Nanobody substitutions at a helical site on FliS

The target is FliS from Nitrospinota, a flagellar secretion chaperone. The site is mostly helical, with hydrophobic side chains among polar and charged ones, and it includes a few loop residues. All structures and binding changes here come from a computational model that predicts and scores interfaces, not from measurement.

Target sequence: MVPNNYYNEYRRNQISTSSQGKLILMMYDGAIQFAGMAAKALDADDLPKKGKYIQKTHDIINELSCSLDVKKGGEVAVKLENLYQFILNQLILANIKSDRKALDSTIRILVVLREAWETIINKTAHSAGSPASQPGAPAPQSITAKC

Starting nanobody: DVQLVESGGGLVQAGGSLRLSCAASGFTFSRYIMYWGRQAPGKGREWVSGISPRGGFRAYASSVKGRFTISRDNAKNTLYLQMNNLKPEDTALYYCVKYDLLALLLGLSSSEYDYWGQGTQVTVSS

Folding the sequences together gives this model.
């Protein structure tokens, strides 16, 4: 059973050295871990523990969904929000119907999303090249002028 | 419209403590990832700590983990940084930052989408 040890070691190294993307990766890692704990609890017929970890997973996905401003992000942001909504619905079904397949599907999707985010974070860190921003300057007026 | 006003900085001896505050307005505070950044004299900006919109997840730079605690009060639109066991290397201008998850998703520079306050100075004497 090699994948869990490799994943935890890789995640630990990435989080300890990454900058602005660190929190996002930690949220995905937490969601995957809690969903896995829910799956183990379901296999053991421990319904209270299953419900607890499904709720923790649901809370994390809800925070990620809440953080996404789809009005600014166009089609990519809409697709990502739709995936979060699908996961939230699967977690409800996993809890109400004790549906192990819904939980497995959730875990697989979260792993794919985590890998995609890690790729984006690493690419942004390398490609930024760091034009030194002026310290303390607020962002310019980033939205269109007041209509 | 977005305003982030940091306070609570000052001069403190090594080993001491400070609590930074950031009053936020002009956006729905409870829907945004927030973080603290800092800039030491002659150095670039450094990410210090971040917190999820509802406070369920917190992350820290390795240099401050175990000494600093980030928190938020969404009812008061306020972000906090409790800094304990301060060291001279913690001397910096500390910034409250509104994080833009969408900018990261699109591969855009954080300076283009993140909003930074003016900062509060923390000076730790040896």
């Amino acid at each position: 059973m090699v994948p869990n040890n490799y994943y935890n070691e890789y995640r630990r190294n990435q989080i300890s050295t990454s900058s602005q993307g660190k929190l996002i990766l930690m949220m995905y890692d937490g969601a995957i871990q809690f969903a896995g704990m829910a799956a183990k609890a379901l296999d053991a017929d421990d319904l209270p523990k299953k419900g607890k970890y499904i709720q923790k997973t649901h809370d994390i996905i809800n925070e990620l969904s809440c953080s996404l401003d789809v009005k600014k992000g166009g089609e990519v942001a809409v697709k990502l929000e739709n995936l979060y909504q699908f996961i939230l619905n699967q977690l409800i079904l996993a809890n109400i119907k004790s549906d192990r397949k819904a939980l497995d599907s959730t875990i697989r999707i979260l792993v794919v999303l985590r890998e995609a985010w890690e790729t984006i974070i690493n690419k942004t860190a390398h490609s930024a090249g760091s034009p030194a921003s002026q310290p303390g300057a607020p962002a310019p007026q980033s939205i269109t002028a007041k209509c | 419209d977005v305003q982030l006003v940091e306070s609570g900085g000052g001069l403190v001896q090594a080993g001491g403590s400070l609590r930074l505050s950031c009053a936020a307005s002009g956006f729905t505070f409870s829907r945004y990832i927030m973080y603290w950044g800092r800039q030491a004299p002659g150095k670039g900006r450094e990410w210090v700590s971040g917190i999820s919109p509802r406070g369920g997840f917190r992350a820290y730079a390795s240099s401050v983990k175990g000494r600093f605690t980030i928190s938020r009060d969404n009812a008061k639109n306020t972000l906090y940084l409790q800094m304990n066991n301060l060291k001279p290397e913690d001397t910096a201008l500390y910034y409250c930052v509104k994080y833009d998850l969408l900018a990261l998703l699109l591969g855009l520079s954080s300076s283009e989408y993140d909003y930074w306050g003016q900062g509060t100075q923390v000076t730790v004497s040896s």

Numbering runs sequentially along each chain, not by an antibody scheme. At the start, the nanobody's CDR1 meets target Gln20 and Leu23, CDR2 lies against target Met26, Met27 and Glu63, and the CDR3 leucines cover target Val76, Leu80 and Trp117. Each candidate is made from and compared with the template, the best design so far.

1. Pro53 to Arg, in CDR2, leaves predicted binding essentially unchanged. Arginine keeps the packing on target Glu63, adds a salt bridge to it and reaches target Cys66, but the pose shifts and the new contacts bring no net gain. Pro53 stays.

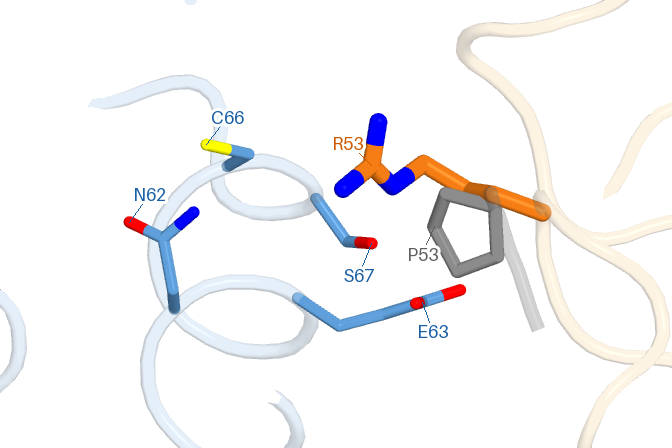
Pro53 to Arg near target Glu63 and Cys66, with the old side chain gray, the new one orange and target residues blue. Throughout, dashed lines are the polar contacts of just the one model drawn; the text follows the consensus of the predictions, so the two can differ.

2. Ala59 to Pro in CDR2, with Leu104 to Thr and Leu108 to Tyr in CDR3, scores about level with the template. Pro59 loses target Lys22, Thr104 keeps target Trp117 but loses Ile121, and position 108 has no stable contact in either form. None is kept.

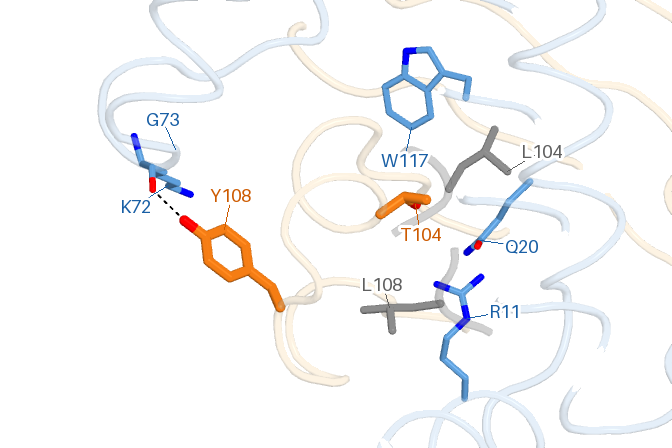
Leu104 to Thr and Leu108 to Tyr with target Lys72 and Trp117, the old binder superposed on the new pose.

3. Leu101 to Val, in CDR3, has a neutral predicted effect. The shorter side chain still meets target Trp117 but no longer reaches Ile24 or Ser67, contacts that seem dispensable here. The template stands.

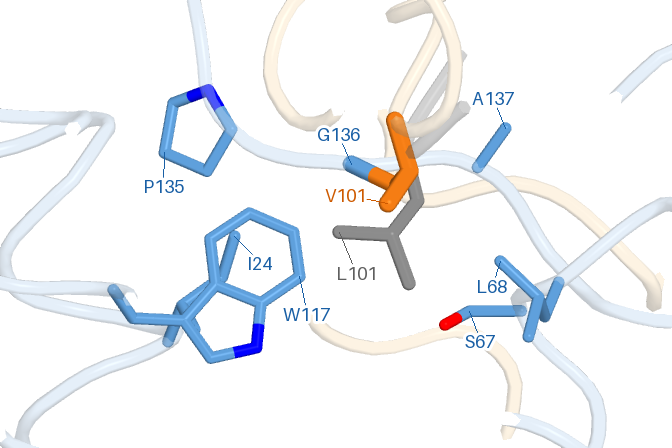
Leu101 to Val among target Ile24, Ser67 and Trp117.

4. Ile33 to Phe, in CDR1, is predicted to strengthen binding. Isoleucine meets only target Leu23, whereas the ring also reaches Ile24, Met27 and Ser67. Fuller coverage of this largely hydrophobic patch probably outweighs what the shifted pose gives up, including the hydrogen bond from binder Tyr35 to target Gln20. This candidate becomes the template.

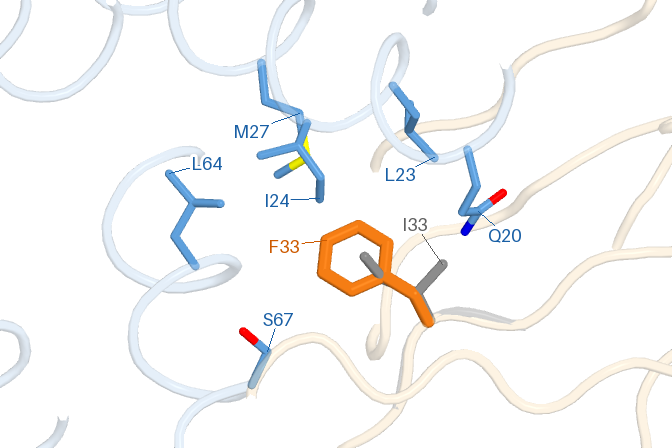
Ile33 to Phe with target Leu23, Ile24, Met27 and Ser67, the old binder superposed on the new pose.

5. Gly50 to Lys and Arg58 to Ser in CDR2, with Leu102 to Lys in CDR3, greatly reduce predicted binding and are dropped. No reliable pose emerges. In the template, Gly50 grazes target Gln20 and Leu23, Arg58 has no stable partner, and Leu102 touches target Lys72. Crowding at 50 or charge repulsion at 102 is possible, but neither is isolated.

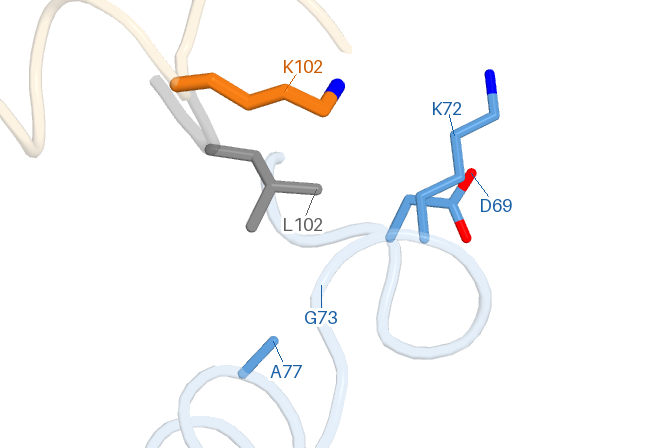
Leu102 to Lys near target Asp69 and Lys72, the candidate superposed on the template's pose.

6. Phe57 to Leu, in CDR2, is far inferior by the score. The template's ring rests against target Met27, Asp59, Ile60 and Glu63, while the leucine candidate cannot be placed with confidence. Hydrophobicity alone is apparently not enough here, and Phe57 stays.

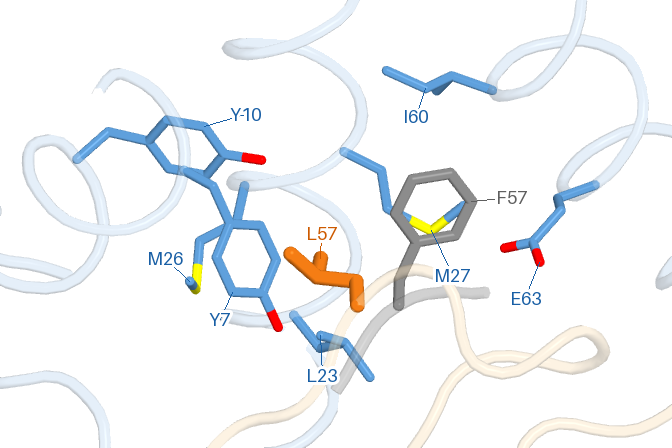
Phe57 to Leu beside target Met27, Ile60 and Glu63.

7. For Gly50 to Asp and Arg54 to Glu in CDR2, with Tyr99 to His in CDR3, the predicted effect is strongly negative. The pose is uncertain. Template Arg54 forms a salt bridge with target Glu63, which a glutamate might repel, although the other two substitutions, both beside target Gln20, could matter as much. All are discarded.

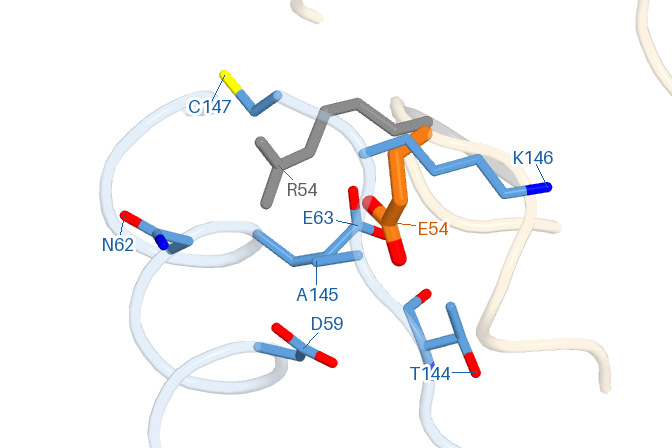
Arg54 to Glu near target Asp59 and Glu63, the candidate superposed on the template's pose.

8. Asp114 to Tyr, in CDR3, is predicted to weaken binding. Aspartate has no steady partner on FliS, and tyrosine picks up target Pro140, outside the main site, as the pose shifts. The contacts do not explain the loss. Asp114 stays.

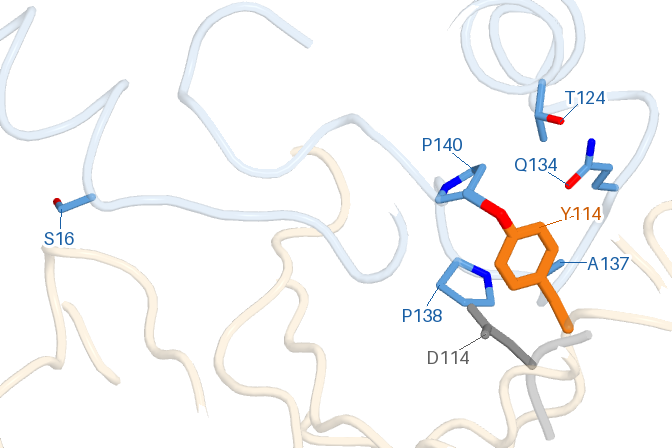
Asp114 to Tyr near target Pro138 and Pro140.

9. With Phe57 to Met, predicted binding is about unchanged. Methionine keeps target Met27 and trades the ring's other contacts for Met26, while the backbone of binder Gly55 and Gly56 gains hydrogen bonds to target Glu63. An aromatic ring thus seems unnecessary at 57, but the template stands.

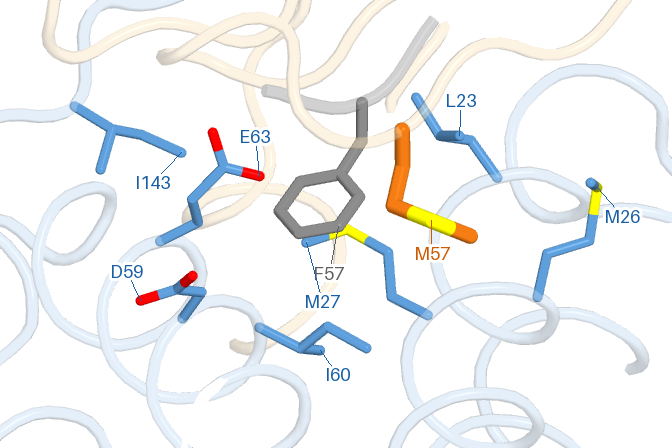
Phe57 to Met beside target Met26, Met27 and Glu63.

10. Gly50 to Ser, Tyr99 to Asn and Leu104 to Pro together reduce predicted binding. The model settles on no clear pose. Asparagine may lose tyrosine's packing against target Gln20, and proline may distort the CDR3 segment covering target Trp117, Ile120 and Thr124. The three effects cannot be separated, and none is kept.

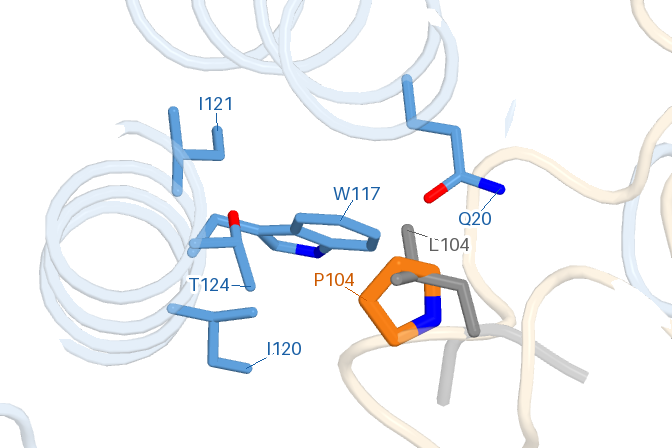
Leu104 to Pro near target Trp117, Ile120 and Thr124.

11. Ala59 to Ile makes little difference to the score. Alanine only brushes target Leu23 and Met26, whereas isoleucine sits against Lys22 and Leu23. The position seems to tolerate bulk without rewarding it, and Ala59 stays.

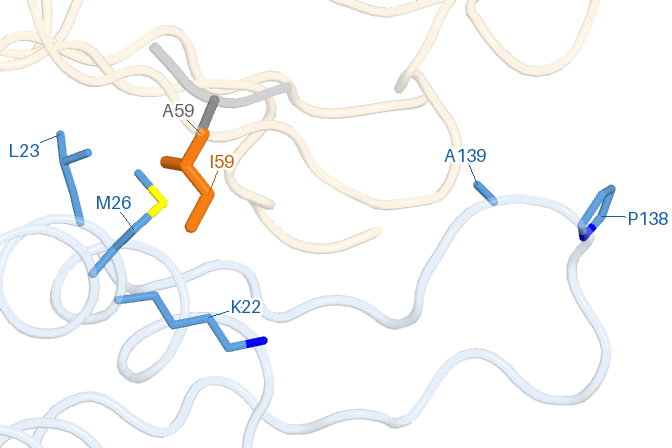
Ala59 to Ile beside target Lys22, Leu23 and Met26.

12. Leu104 to Phe has a positive predicted effect. The ring retains target Trp117, Ile120 and Thr124 and adds Ile121, plausibly covering this helix face more fully. The shifted pose also gives binder Asp100 a salt bridge to target Lys72, though it brings binder Lys98 close to that same positive charge. Phe104 joins the template.

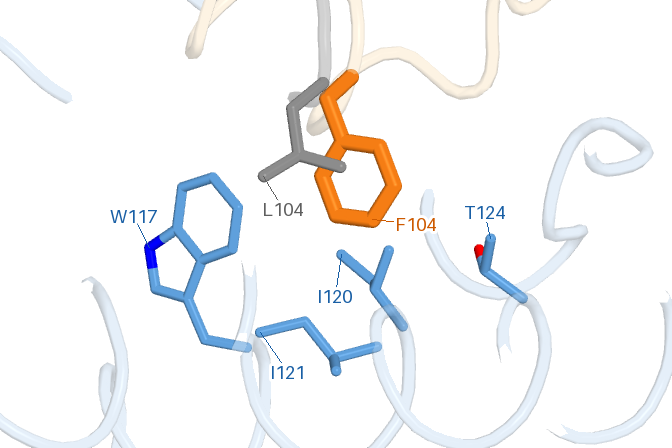
Leu104 to Phe against target Trp117, Ile120, Ile121 and Thr124.

13. With Leu102 to Thr, predicted binding is greatly improved. Leucine lies against target Leu68, Asp69, Gly73 and Ala77. Threonine instead hydrogen-bonds to the backbone of target Asp69 and nestles against Asp69 and Lys72, while binder Lys98 is no longer close to that lysine. A small hydroxyl side chain likely suits this polar stretch, and relief of the repulsion may help. Thr102 is carried forward.

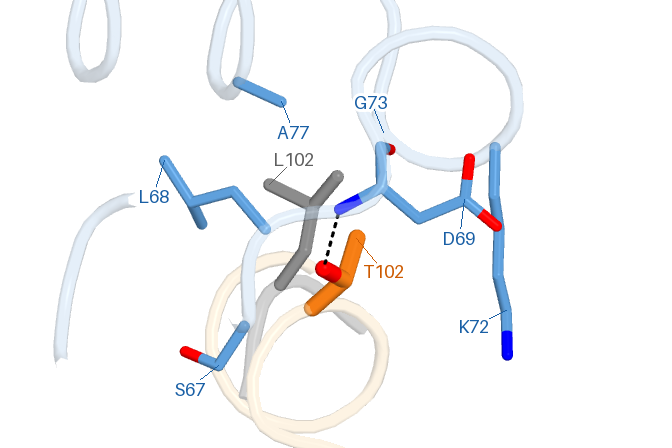
Leu102 to Thr beside target Leu68, Asp69 and Lys72.

14. Tyr35 to Asp, in CDR1, is predicted to weaken binding sharply. Tyrosine presses against target Gln20, which aspartate hardly reaches, and binder framework residue Trp47 loses its hydrogen bond to the same glutamine. The ring probably helps hold this part of the interface together. Tyr35 stays.

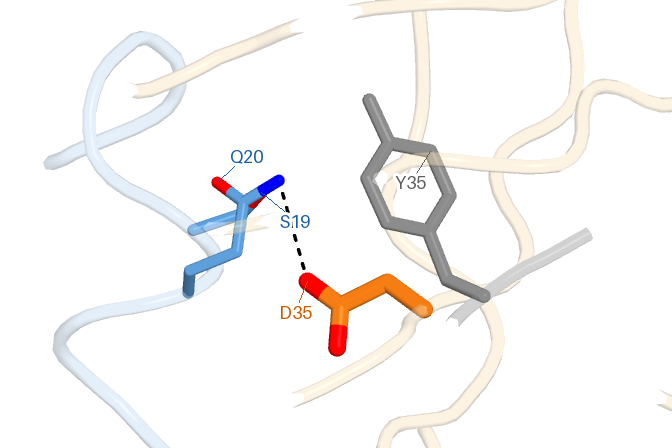
Tyr35 to Asp near target Ser19 and Gln20.

15. Gly50 to His, with Leu101 to Phe and Tyr113 to Gly in CDR3, gives a far inferior score. None of the new residues holds a steady contact, so the packing of position 101 on target Ile24 and Trp117 is gone. Binder Tyr35 and Trp47 also lose interactions with target Gln20. Added bulk at 50 or 101 may displace the nanobody, and the candidate is set aside.

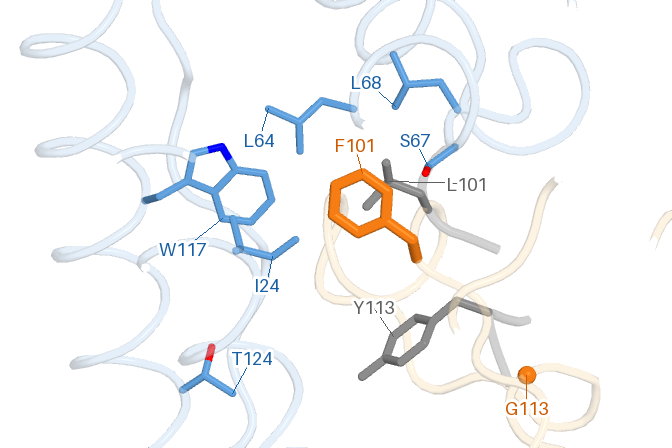
Leu101 to Phe and Tyr113 to Gly with target Ile24, Trp117 and Thr124.

16. Gly56 to Met, Phe57 to Ile and Arg58 to Thr, all in CDR2, leave predicted binding much the same. Met56 lies along target Asp59, Ile60 and Glu63, and binder Gly55 takes over the backbone hydrogen bond to Glu63. Ile57 keeps the ring's current partners, target Leu23 and Met27, while Thr58 only skims the surface. The template stands.

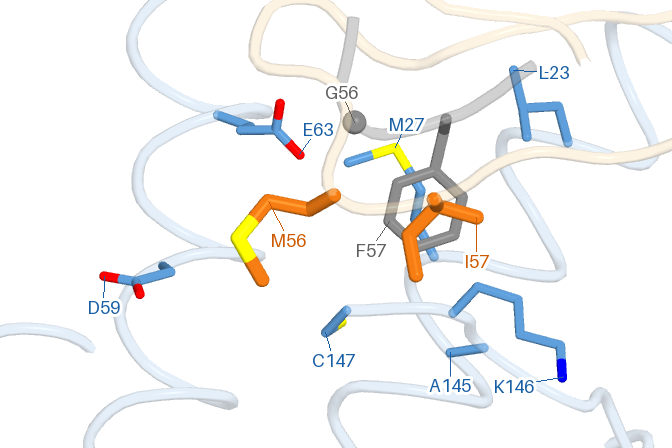
Gly56 to Met and Phe57 to Ile near target Leu23, Met27, Asp59 and Glu63.

17. Phe33 to Leu, Phe57 to Ile and Tyr99 to Phe together are superior by the score. Leu33 retains only target Leu23, but Ile57 adds target Met26, and Phe99 keeps target Gln20 while gaining Ile24, which binder Phe104 now reaches too. The hydrophobic patch may be better shared among the loops, though no single substitution can be credited. All three are kept.

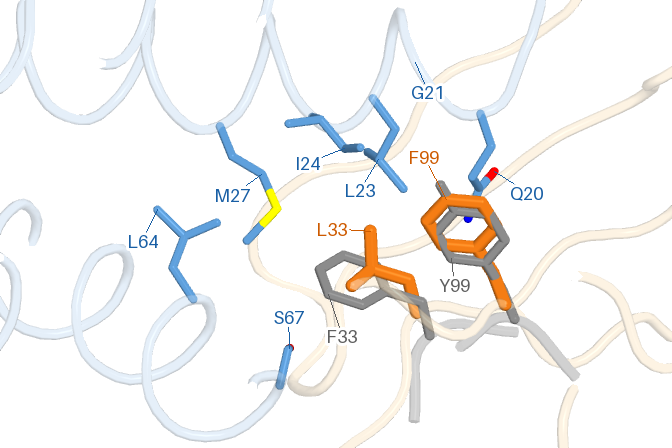
Phe33 to Leu and Tyr99 to Phe with target Gln20, Leu23, Ile24 and Met27.

Candidate 17 is the best overall, with predicted binding greatly improved over the start. It carries Ile33 to Leu, Phe57 to Ile, Tyr99 to Phe, Leu102 to Thr and Leu104 to Phe.

Final sequence: DVQLVESGGGLVQAGGSLRLSCAASGFTFSRYLMYWGRQAPGKGREWVSGISPRGGIRAYASSVKGRFTISRDNAKNTLYLQMNNLKPEDTALYYCVKFDLTAFLLGLSSSEYDYWGQGTQVTVSS

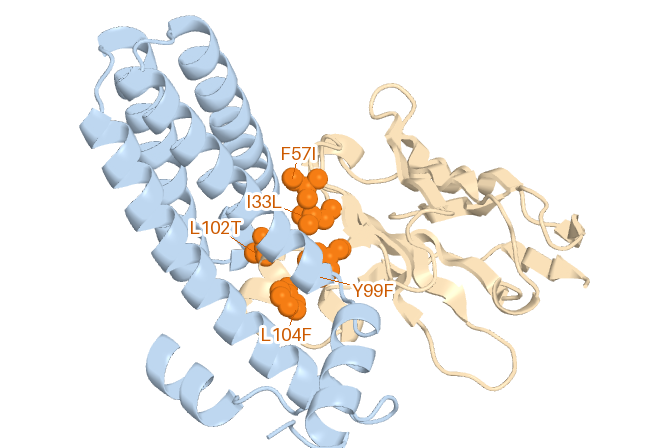
The final complex, with FliS pale blue, the nanobody pale orange and side chains that differ from the start as orange spheres.

The predictions favor a binder that covers two hydrophobic patches on FliS. Nonpolar side chains at binder positions 33, 57 and 99 share target Leu23, Ile24, Met26 and Met27, and their shapes seem best chosen together. At 57, methionine is tolerated and isoleucine works in combination, yet leucine alone scores very poorly. Around target Trp117, the best-scoring arrangement is an aromatic ring at binder 104 alongside Leu101 and Leu105.

At the polar edges, the predictions favor threonine at binder 102, bonded to the backbone of target Asp69. The best design also pairs binder Asp100 with target Lys72, holds target Glu63 through binder Ser52 and the Arg54 backbone, and sets the rings of binder Tyr35 and Trp47 against target Gln20. The predictions argue against aspartate at binder 35 and tyrosine at 114. Binder Gly50 is safest left alone, since every candidate replacing it scores worse, although always with other substitutions present. Extra contacts at binder 53 or 59 bring no predicted benefit by themselves.